# Design review: a nanobody against a Myxococcales acyl-CoA thioesterase

This site on an acyl-CoA thioesterase from a Myxococcales bacterium poses a mixed chemical problem. A β-strand edge and a polar loop offer hydrogen-bonding groups, while aromatic and aliphatic side chains lie between them. A binder has to cover the nonpolar surface while replacing the water it strips from the polar groups. All structures and outcomes here are computed predictions, and none is an experimental measurement.

Target sequence: MPFVHPMQVRFADTDAQGHMYFANYLTFCDEALAAYMRHIGVPWQALVESGVDMFYRGAKCDYRGSATFEETVSIETRISRIGESSVTSSYVMRDAAGEVLAEAELTSVCVDPKTRQKVRVPDALRDAVAGFEGTP

Starting nanobody: QVQLQESGGGLVQPGGSLRLSCIASGRGVSSLALGWFRQVPGKERTFVSGIDKNGIIEYYVNSVKGRFTISRDRAKNTVYLQMNSLKPEDTAVYYCAAEDRSRRLYYWGQGTQVTVSS

The two are predicted to dock like this:
């Protein structure tokens, strides 16, 4: 069963015409990933407390349409790959009618926040993802 | 007050290439997502491609995917749109845009004409 996170498009997410900003999809992906991580038992705070930080290395988003103010979008979220120090997450965002608004695949890198050197993706995250997704 | 200046438009044959540039200036511009919209006379501007403030997340409308590539030079506050395999339906005025969430608006350049015809 895929993880799906609903989000309402807020006033601040939209332009004067009520359409969601194109770059706001990244914000929604961030929220969906945070919700996914809570769901699998490794909330963001647990990673921070373990001394690991993550930041995006790169992504492409296939943009198909814009959501509008107060519309609820759904964001299907999964972690599709874990490398040594990297995590790839994928997202399919749909409008209230179920039509695809955007698809994205984002790659993040785990680092030591003090040294900024890459670190291994924590075993707690690897195990939680394997338990939820199967072996990615 | 963000200012955007496009360049690189022109006349090109189908299958040809063009590279658009947009220089952004003004306070806070380095923290804004930048992108390209296009407009055919009599129609609304439509989204073409965009890129986040860090140059990491690229957005494309489906009709240009695989043909257009967006990139950003953060040191120069410049965004580029490499347009390959151009088609007559790509003919439009291309506008550089910056998303200003605090004012709920886009800033716009003056536009550069791209014409794809035999």
């Amino acid at each position: 069963m895929p993880f799906v996170h609903p989000m309402q498009v807020r006033f601040a997410d939209t332009d004067a015409q009520g359409h969601m900003y194109f770059a706001n999809y990244l914000t929604f992906c961030d929220e969906a990933l945070a919700a996914y991580m809570r769901h699998i038992g490794v909330p963001w705070q647990a990673l921070v407390e373990s001394g690991v930080d993550m930041f995006y290395r790169g992504a492409k988003c296939d943009y198909r349409g814009s959501a509008t103010f107060e519309e609820t979008v759904s964001i299907e979220t999964r972690i599709s790959r874990i490398g040594e120090s990297s995590v790839t997450s994928s997202y399919v965002m749909r409008d209230a009618a179920g039509e695809v608004l955007a698809e994205a695949e984002l790659t993040s890198v785990c680092v030591d926040p003090k040294t900024r050197q890459k670190v291994r993706v924590p075993d707690a995250l690897r195990d939680a993802v394997a338990g939820f997704e199967g072996t990615p | 007050q963000v200012q955007l200046q496009e360049s690189g438009g022109g006349l090109v044959q189908p299958g040809g290439s063009l590279r658009l540039s947009c220089i952004a200036s003004g306070r806070g511009v380095s923290s804004l997502a930048l992108g390209w919209f296009r407009q055919v006379p009599g129609k609304e501007r439509t989204f073409v491609s965009g890129i986040d403030k860090n140059g990491i997340i690229e957005y494309y409308v489906n009709s240009v995917k695989g043909r257009f590539t967006i990139s950003r030079d953060r040191a120069k506050n410049t965004v580029y749109l490499q347009m390959n395999s151009l088609k007559p339906e790509d003919t439009a005025v291309y506008y550089c845009a910056a998303e200003d969430r605090s004012r709920r608006l886009y800033y716009w350049g003056q536009g550069t004409q791209v014409t794809v015809s035999s």

Residues are numbered sequentially along each chain, without an antibody numbering scheme. In the starting model, the binder's CDR2 and adjoining framework pair with the target strand from Ala59 to Tyr63, while CDR3 meets the stretch from Phe11 to Asn24. Every edit is made to the binder, on the running best, which is initially this starting design.

## 1. Glu58→Thr

Binder Glu58, in CDR2, makes backbone hydrogen bonds with target Ala59 and Cys61 and lies against Lys60. With threonine here, the modelled interface deteriorates, and the edit is dropped. The variant has no reliable pose. Threonine generally suits β-strands, so the cost may lie in losing glutamate's reach or charge beside the lysine.

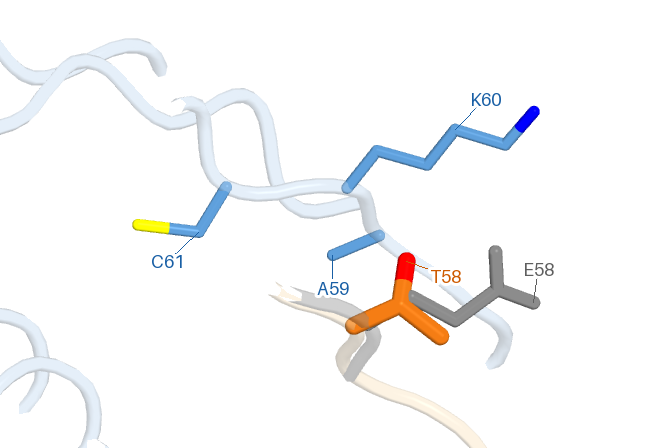
Glu58→Thr laid onto the earlier design's pose, with the old side chain gray, the new one orange, and target Ala59, Lys60 and Cys61 blue. Each close-up shows one of several predicted models, with close polar atoms joined by dashes; the text goes by what most predictions agree on, which may be fewer bonds.

## 2. Arg101→Phe

In CDR3, Arg101 forms a salt bridge with target Asp13, hydrogen-bonds to Asn24 and rests on Tyr21. The modelled interface deteriorates with phenylalanine, so arginine stays. The new contacts are uncertain, but a phenyl ring can supply neither polar interaction, which probably explains the loss.

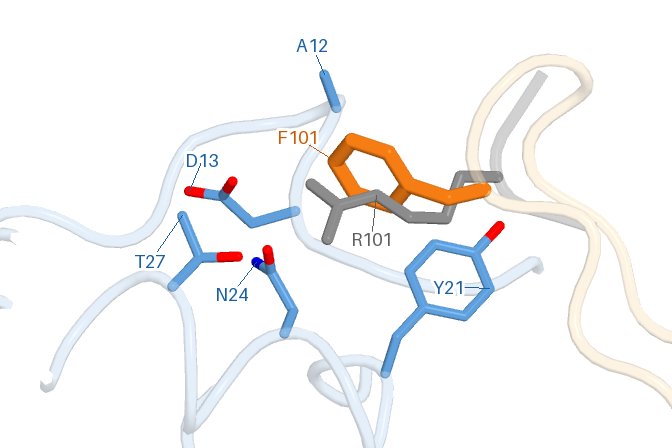
Arg101→Phe with target Ala12, Asp13, Tyr21, Asn24 and Thr27.

## 3. Tyr106→Ala

Binder Tyr106, also in CDR3, sits against target Tyr21 and Phe22. Cutting it back to alanine makes the modelled interface deteriorate, and the starting design remains the running best. No dependable binding geometry emerges. A methyl group presumably covers too little of this aromatic patch.

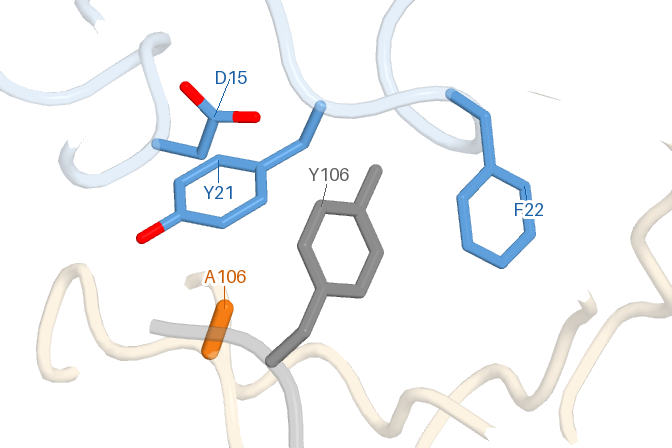
Tyr106→Ala with target Asp15, Tyr21 and Phe22.

## 4. Glu58→Asp

This edit keeps the charge but shortens the CDR2 residue that touches target Lys60 and pairs with Ala59 and Cys61. The modelled interface deteriorates, and Glu58 is retained. The variant cannot be placed with confidence. Since both threonine and aspartate fall short, glutamate's length may matter, and charge alone appears insufficient.

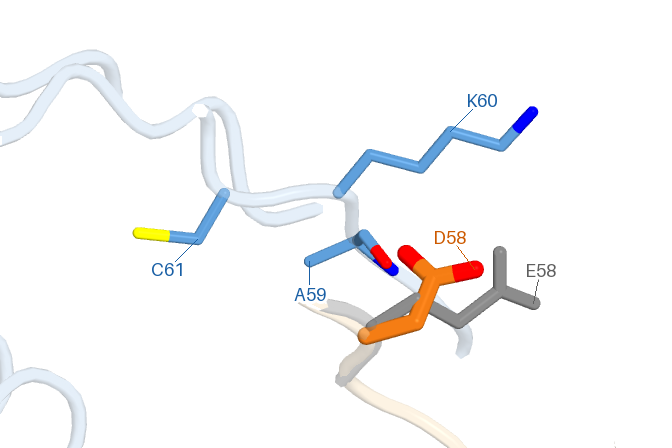
Glu58→Asp laid onto the earlier design's pose, beside target Ala59, Lys60 and Cys61.

## 5. Leu34→Phe

Leu34, in CDR1, only grazes target Phe22. With phenylalanine, the modelled interface improves greatly, and this variant becomes the running best.

The new ring is just as marginal a contact, and the changes appear elsewhere. Binder Ile57 gains packing with target Cys61, binder Tyr59 reaches target Tyr25, and binder Asp100 makes a backbone hydrogen bond to target Tyr21. Binder Glu99 loses its packing and hydrogen bond with target Phe22. Direct contact does not explain the gain. This position usually faces the nanobody core, so a larger residue may settle the neighbouring loops more favorably.

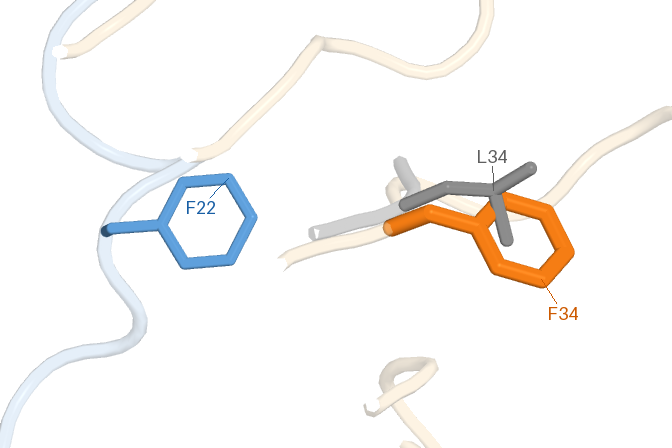
Leu34→Phe with target Phe22.

## 6. Arg104→Phe

Arg104, in CDR3, hydrogen-bonds to the backbone of target Phe11, Thr14 and Asp15 and to the Thr14 side chain. It also pairs backbone to backbone with Ala16 and lies against Phe11, Asp15 and Ala16. The modelled interface deteriorates sharply with phenylalanine, and the edit is discarded. There is no trustworthy pose to inspect, but the likely cause is the loss of the hydrogen-bond donors that arginine presents to this loop.

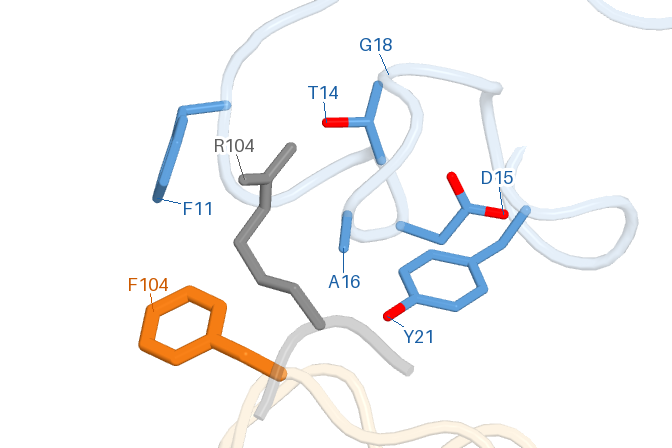
Arg104→Phe laid onto the earlier design's pose, with target Phe11, Thr14, Asp15, Ala16, Gly18 and Tyr21.

## 7. Tyr59→Trp

In the running best, CDR2 Tyr59 contacts target Phe22, Ala23, Tyr25, Cys61 and Tyr63 and hydrogen-bonds to the Leu26 backbone. Tryptophan improves the modelled interface and is carried forward alongside Phe34.

Trp59 gives up the hydrogen bond and the Ala23 contact, keeps the other packing, and adds target Asp62, Met93 and Ala104. Nearby, binder Ile56 gains target Arg57, while binder Ile57 trades target Ala59 and Cys61 for Tyr56 and Leu106. The larger indole seems to fill the space between the target's helix and sheet well enough to outweigh the lost bond.

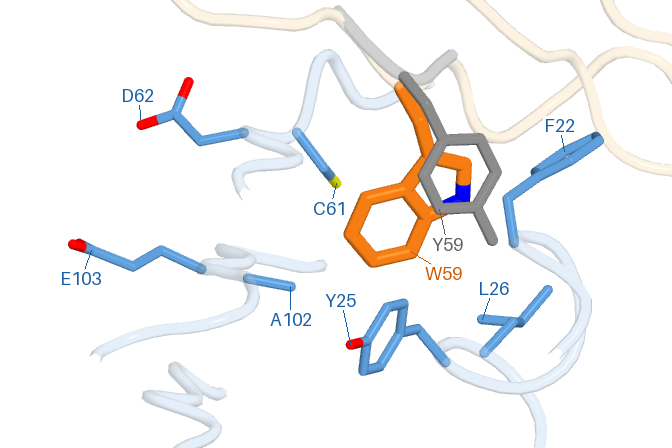
Tyr59→Trp with target Phe22, Tyr25, Leu26, Cys61, Asp62, Ala102 and Glu103.

## 8. Phe34→Pro

Binder Phe34 makes only glancing contact with target Phe22. When proline replaces it, the modelled interface deteriorates severely, so phenylalanine stays. The variant's placement is unresolved. Proline removes bulk and a backbone NH and restricts the chain, so the result fits a structural role in supporting the binding loops.

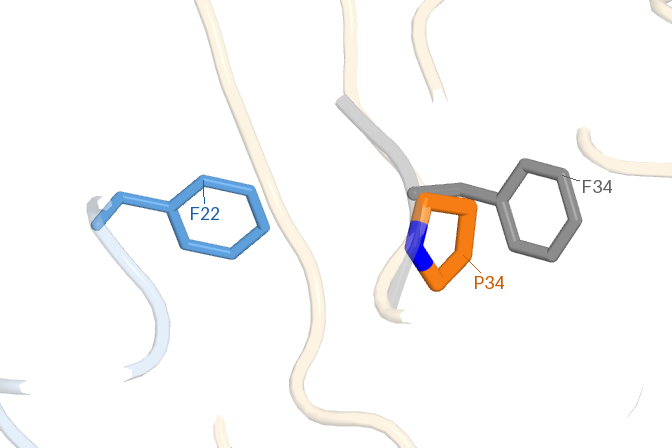
Phe34→Pro laid onto the earlier design's pose, near target Phe22.

## 9. Gly50→Trp

Gly50, at the start of CDR2, scarcely reaches target Phe22. A large deterioration of the modelled interface follows the edit, leaving the running best unchanged. The prediction settles on no convincing pose. There is probably no room for an indole here, since binder Ala33, Phe47 and Trp59 already gather around that target ring.

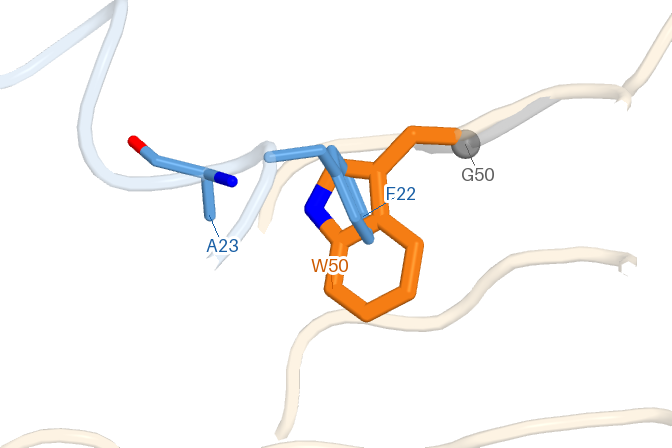
Gly50→Trp laid onto the earlier design's pose, with target Phe22 and Ala23.

## 10. Glu99→Asn

CDR3 Glu99 leans on target Tyr21 and hydrogen-bonds to the backbone of Ala23. The modelled interface deteriorates markedly with asparagine, and glutamate is kept. New contacts cannot be assigned reliably. A long, negatively charged side chain may suit the start of this target helix, where backbone NH groups are typically exposed, better than a short, neutral one.

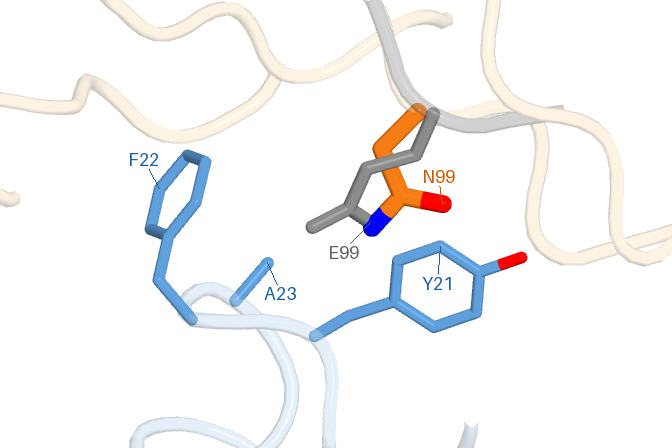
Glu99→Asn laid onto the earlier design's pose, with target Tyr21, Phe22 and Ala23.

## 11. Ile56→Asp

Binder Ile56, in CDR2, lies against target Tyr56 and Arg57 and pairs with the Ala59 backbone. With aspartate, the modelled interface deteriorates greatly, and the edit is not kept. The backbone hydrogen bond survives, but both packing contacts vanish and no salt bridge forms with the arginine. The position appears to need nonpolar bulk as well as strand pairing.

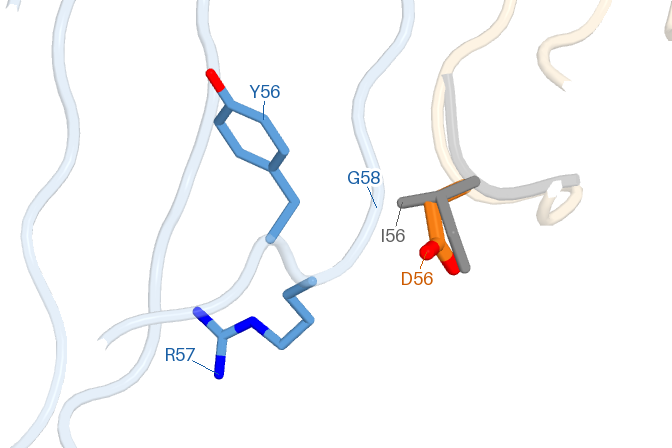
Ile56→Asp with target Tyr56, Arg57 and Gly58.

## 12. Leu105→Thr

Leu105, in CDR3, engages target Tyr21 through a hydrogen bond from the binder backbone. The modelled interface improves with threonine, which joins Phe34 and Trp59 in the running best.

Thr105 keeps the same bond. Elsewhere, binder Trp59 loses contact with target Tyr63, and binder Glu99 and Asp100 lose their hydrogen bonds to target Ala23 and Tyr21, respectively. These contacts do not explain the improvement. Possibly a smaller, polar side chain is better suited to a position where leucine does no packing with the target.

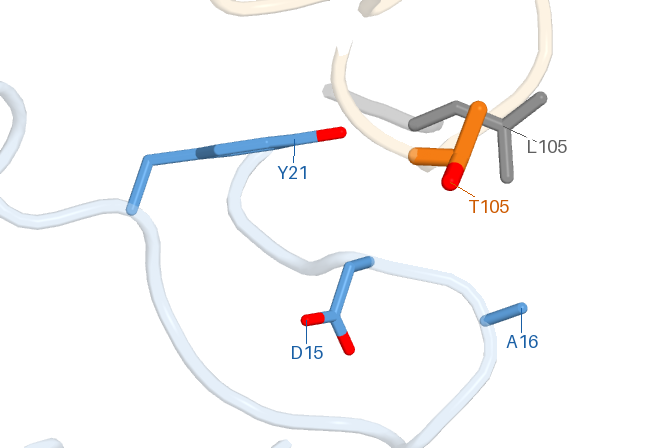
Leu105→Thr with target Asp15, Ala16 and Tyr21.

## 13. Asp52→Phe

In the running best, CDR2 Asp52 touches target Leu26. Phenylalanine causes the modelled interface to deteriorate steeply, so aspartate remains.

The ring contacts both Leu26 and Phe22 on the target. Binder Phe37 and Glu99 also gain contact with target Phe22, and binder Val61 with target Tyr63. However, binder Ile56 and Glu58 lose their backbone hydrogen bonds with target Ala59, and binder Ile57 leaves target Leu106. The added bulk seems to pry open one end of the strand pairing, a cost the new packing does not repay.

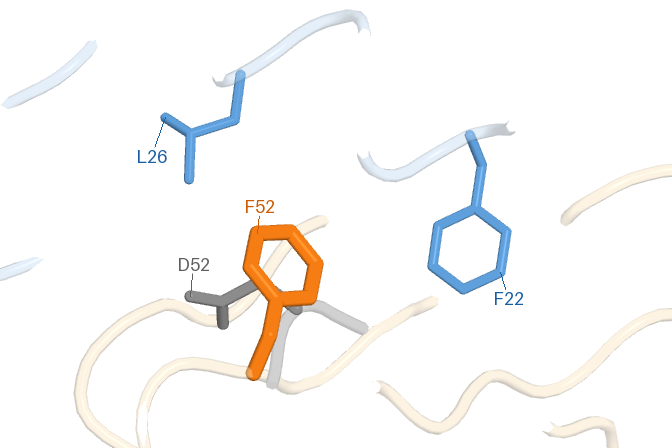
Asp52→Phe with target Phe22 and Leu26.

## 14. Arg104→His

Binder Arg104 now lies against target Phe11, Asp15 and Ala16, and hydrogen-bonds to the Thr14 side chain and the backbone of Thr14, Asp15 and Ala16. The modelled interface deteriorates heavily with histidine, and the running best stands.

His104 retains the Phe11 packing and the bonds to the Thr14 and Ala16 backbone, but loses the rest. Farther away, binder Asp52 loses target Leu26, and binder Ile57 loses target Tyr56 and Leu106. Together with the phenylalanine variant, this suggests that the loop needs arginine's reach and its charged, donor-rich tip.

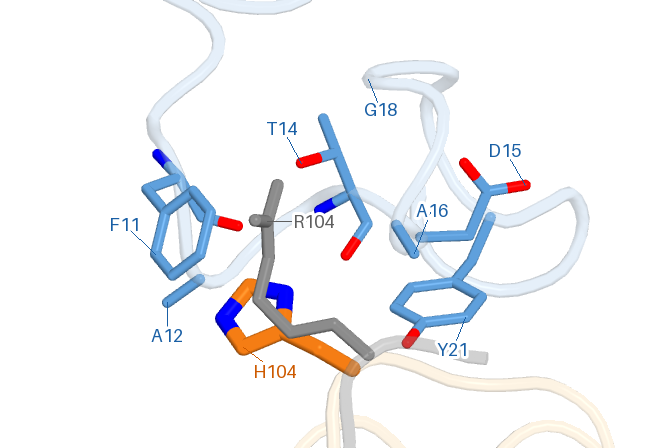
Arg104→His with target Phe11, Ala12, Thr14, Asp15, Ala16, Gly18 and Tyr21.

## 15. Tyr106→Glu

At this stage, CDR3 Tyr106 rests on target Tyr21. With glutamate in its place, the modelled interface deteriorates strongly, and tyrosine is retained. The pose is too uncertain to describe. As with alanine, losing the aromatic surface is the likely cause, and a negative charge near target Asp15 may add to the cost.

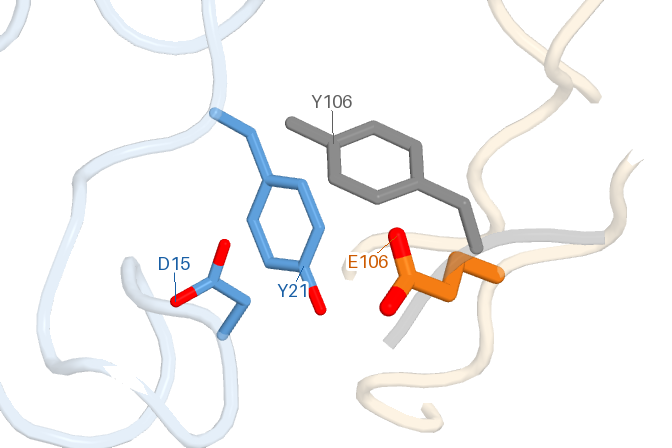
Tyr106→Glu laid onto the earlier design's pose, with target Asp15 and Tyr21.

## The resulting design

The best design overall carries Leu34→Phe, Tyr59→Trp and Leu105→Thr. Its modelled interface is greatly improved over the start and is predicted with confidence.

Final sequence: QVQLQESGGGLVQPGGSLRLSCIASGRGVSSLAFGWFRQVPGKERTFVSGIDKNGIIEWYVNSVKGRFTISRDRAKNTVYLQMNSLKPEDTAVYYCAAEDRSRRTYYWGQGTQVTVSS

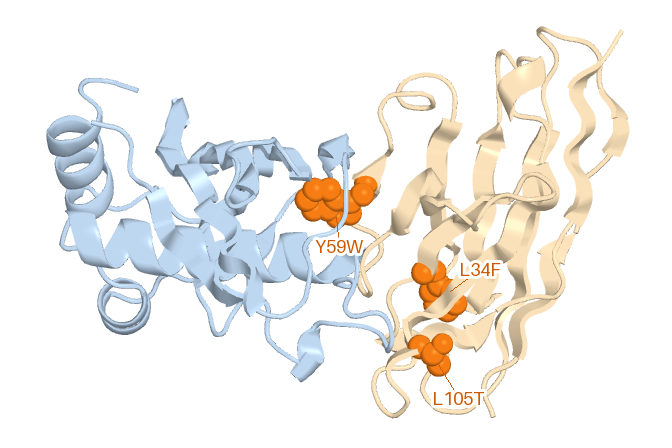
The whole final complex, with the target pale blue, the binder pale orange, and the side chains from Leu34→Phe, Tyr59→Trp and Leu105→Thr as orange spheres.

## What this target wants from a binder

The predictions favor intact backbone pairing between binder positions 56, 58 and 60 and target Ala59, Cys61 and Tyr63. Along that binder strand, they prefer nonpolar isoleucine at 56, the full length of glutamate at 58, and tryptophan at 59 reaching toward target Met93 and Ala104.

In CDR3, they favor arginine at 104 for the target loop around Thr14, and arginine at 101 near target Asn24, although its initial salt bridge is absent from the final model. Binder Glu99 and aromatic Tyr106 are preferred against target Tyr21. Phenylalanine at 34 and small, polar threonine at 105 both help, probably indirectly.

The models argue against bulky aromatics at binder positions 50 and 52, proline at 34, acidic replacements at 56 and 106, and shorter substitutes for the long charged side chains tested. Extra hydrophobic contact appears worthwhile only when the strand pairing and the loop's hydrogen bonds survive it.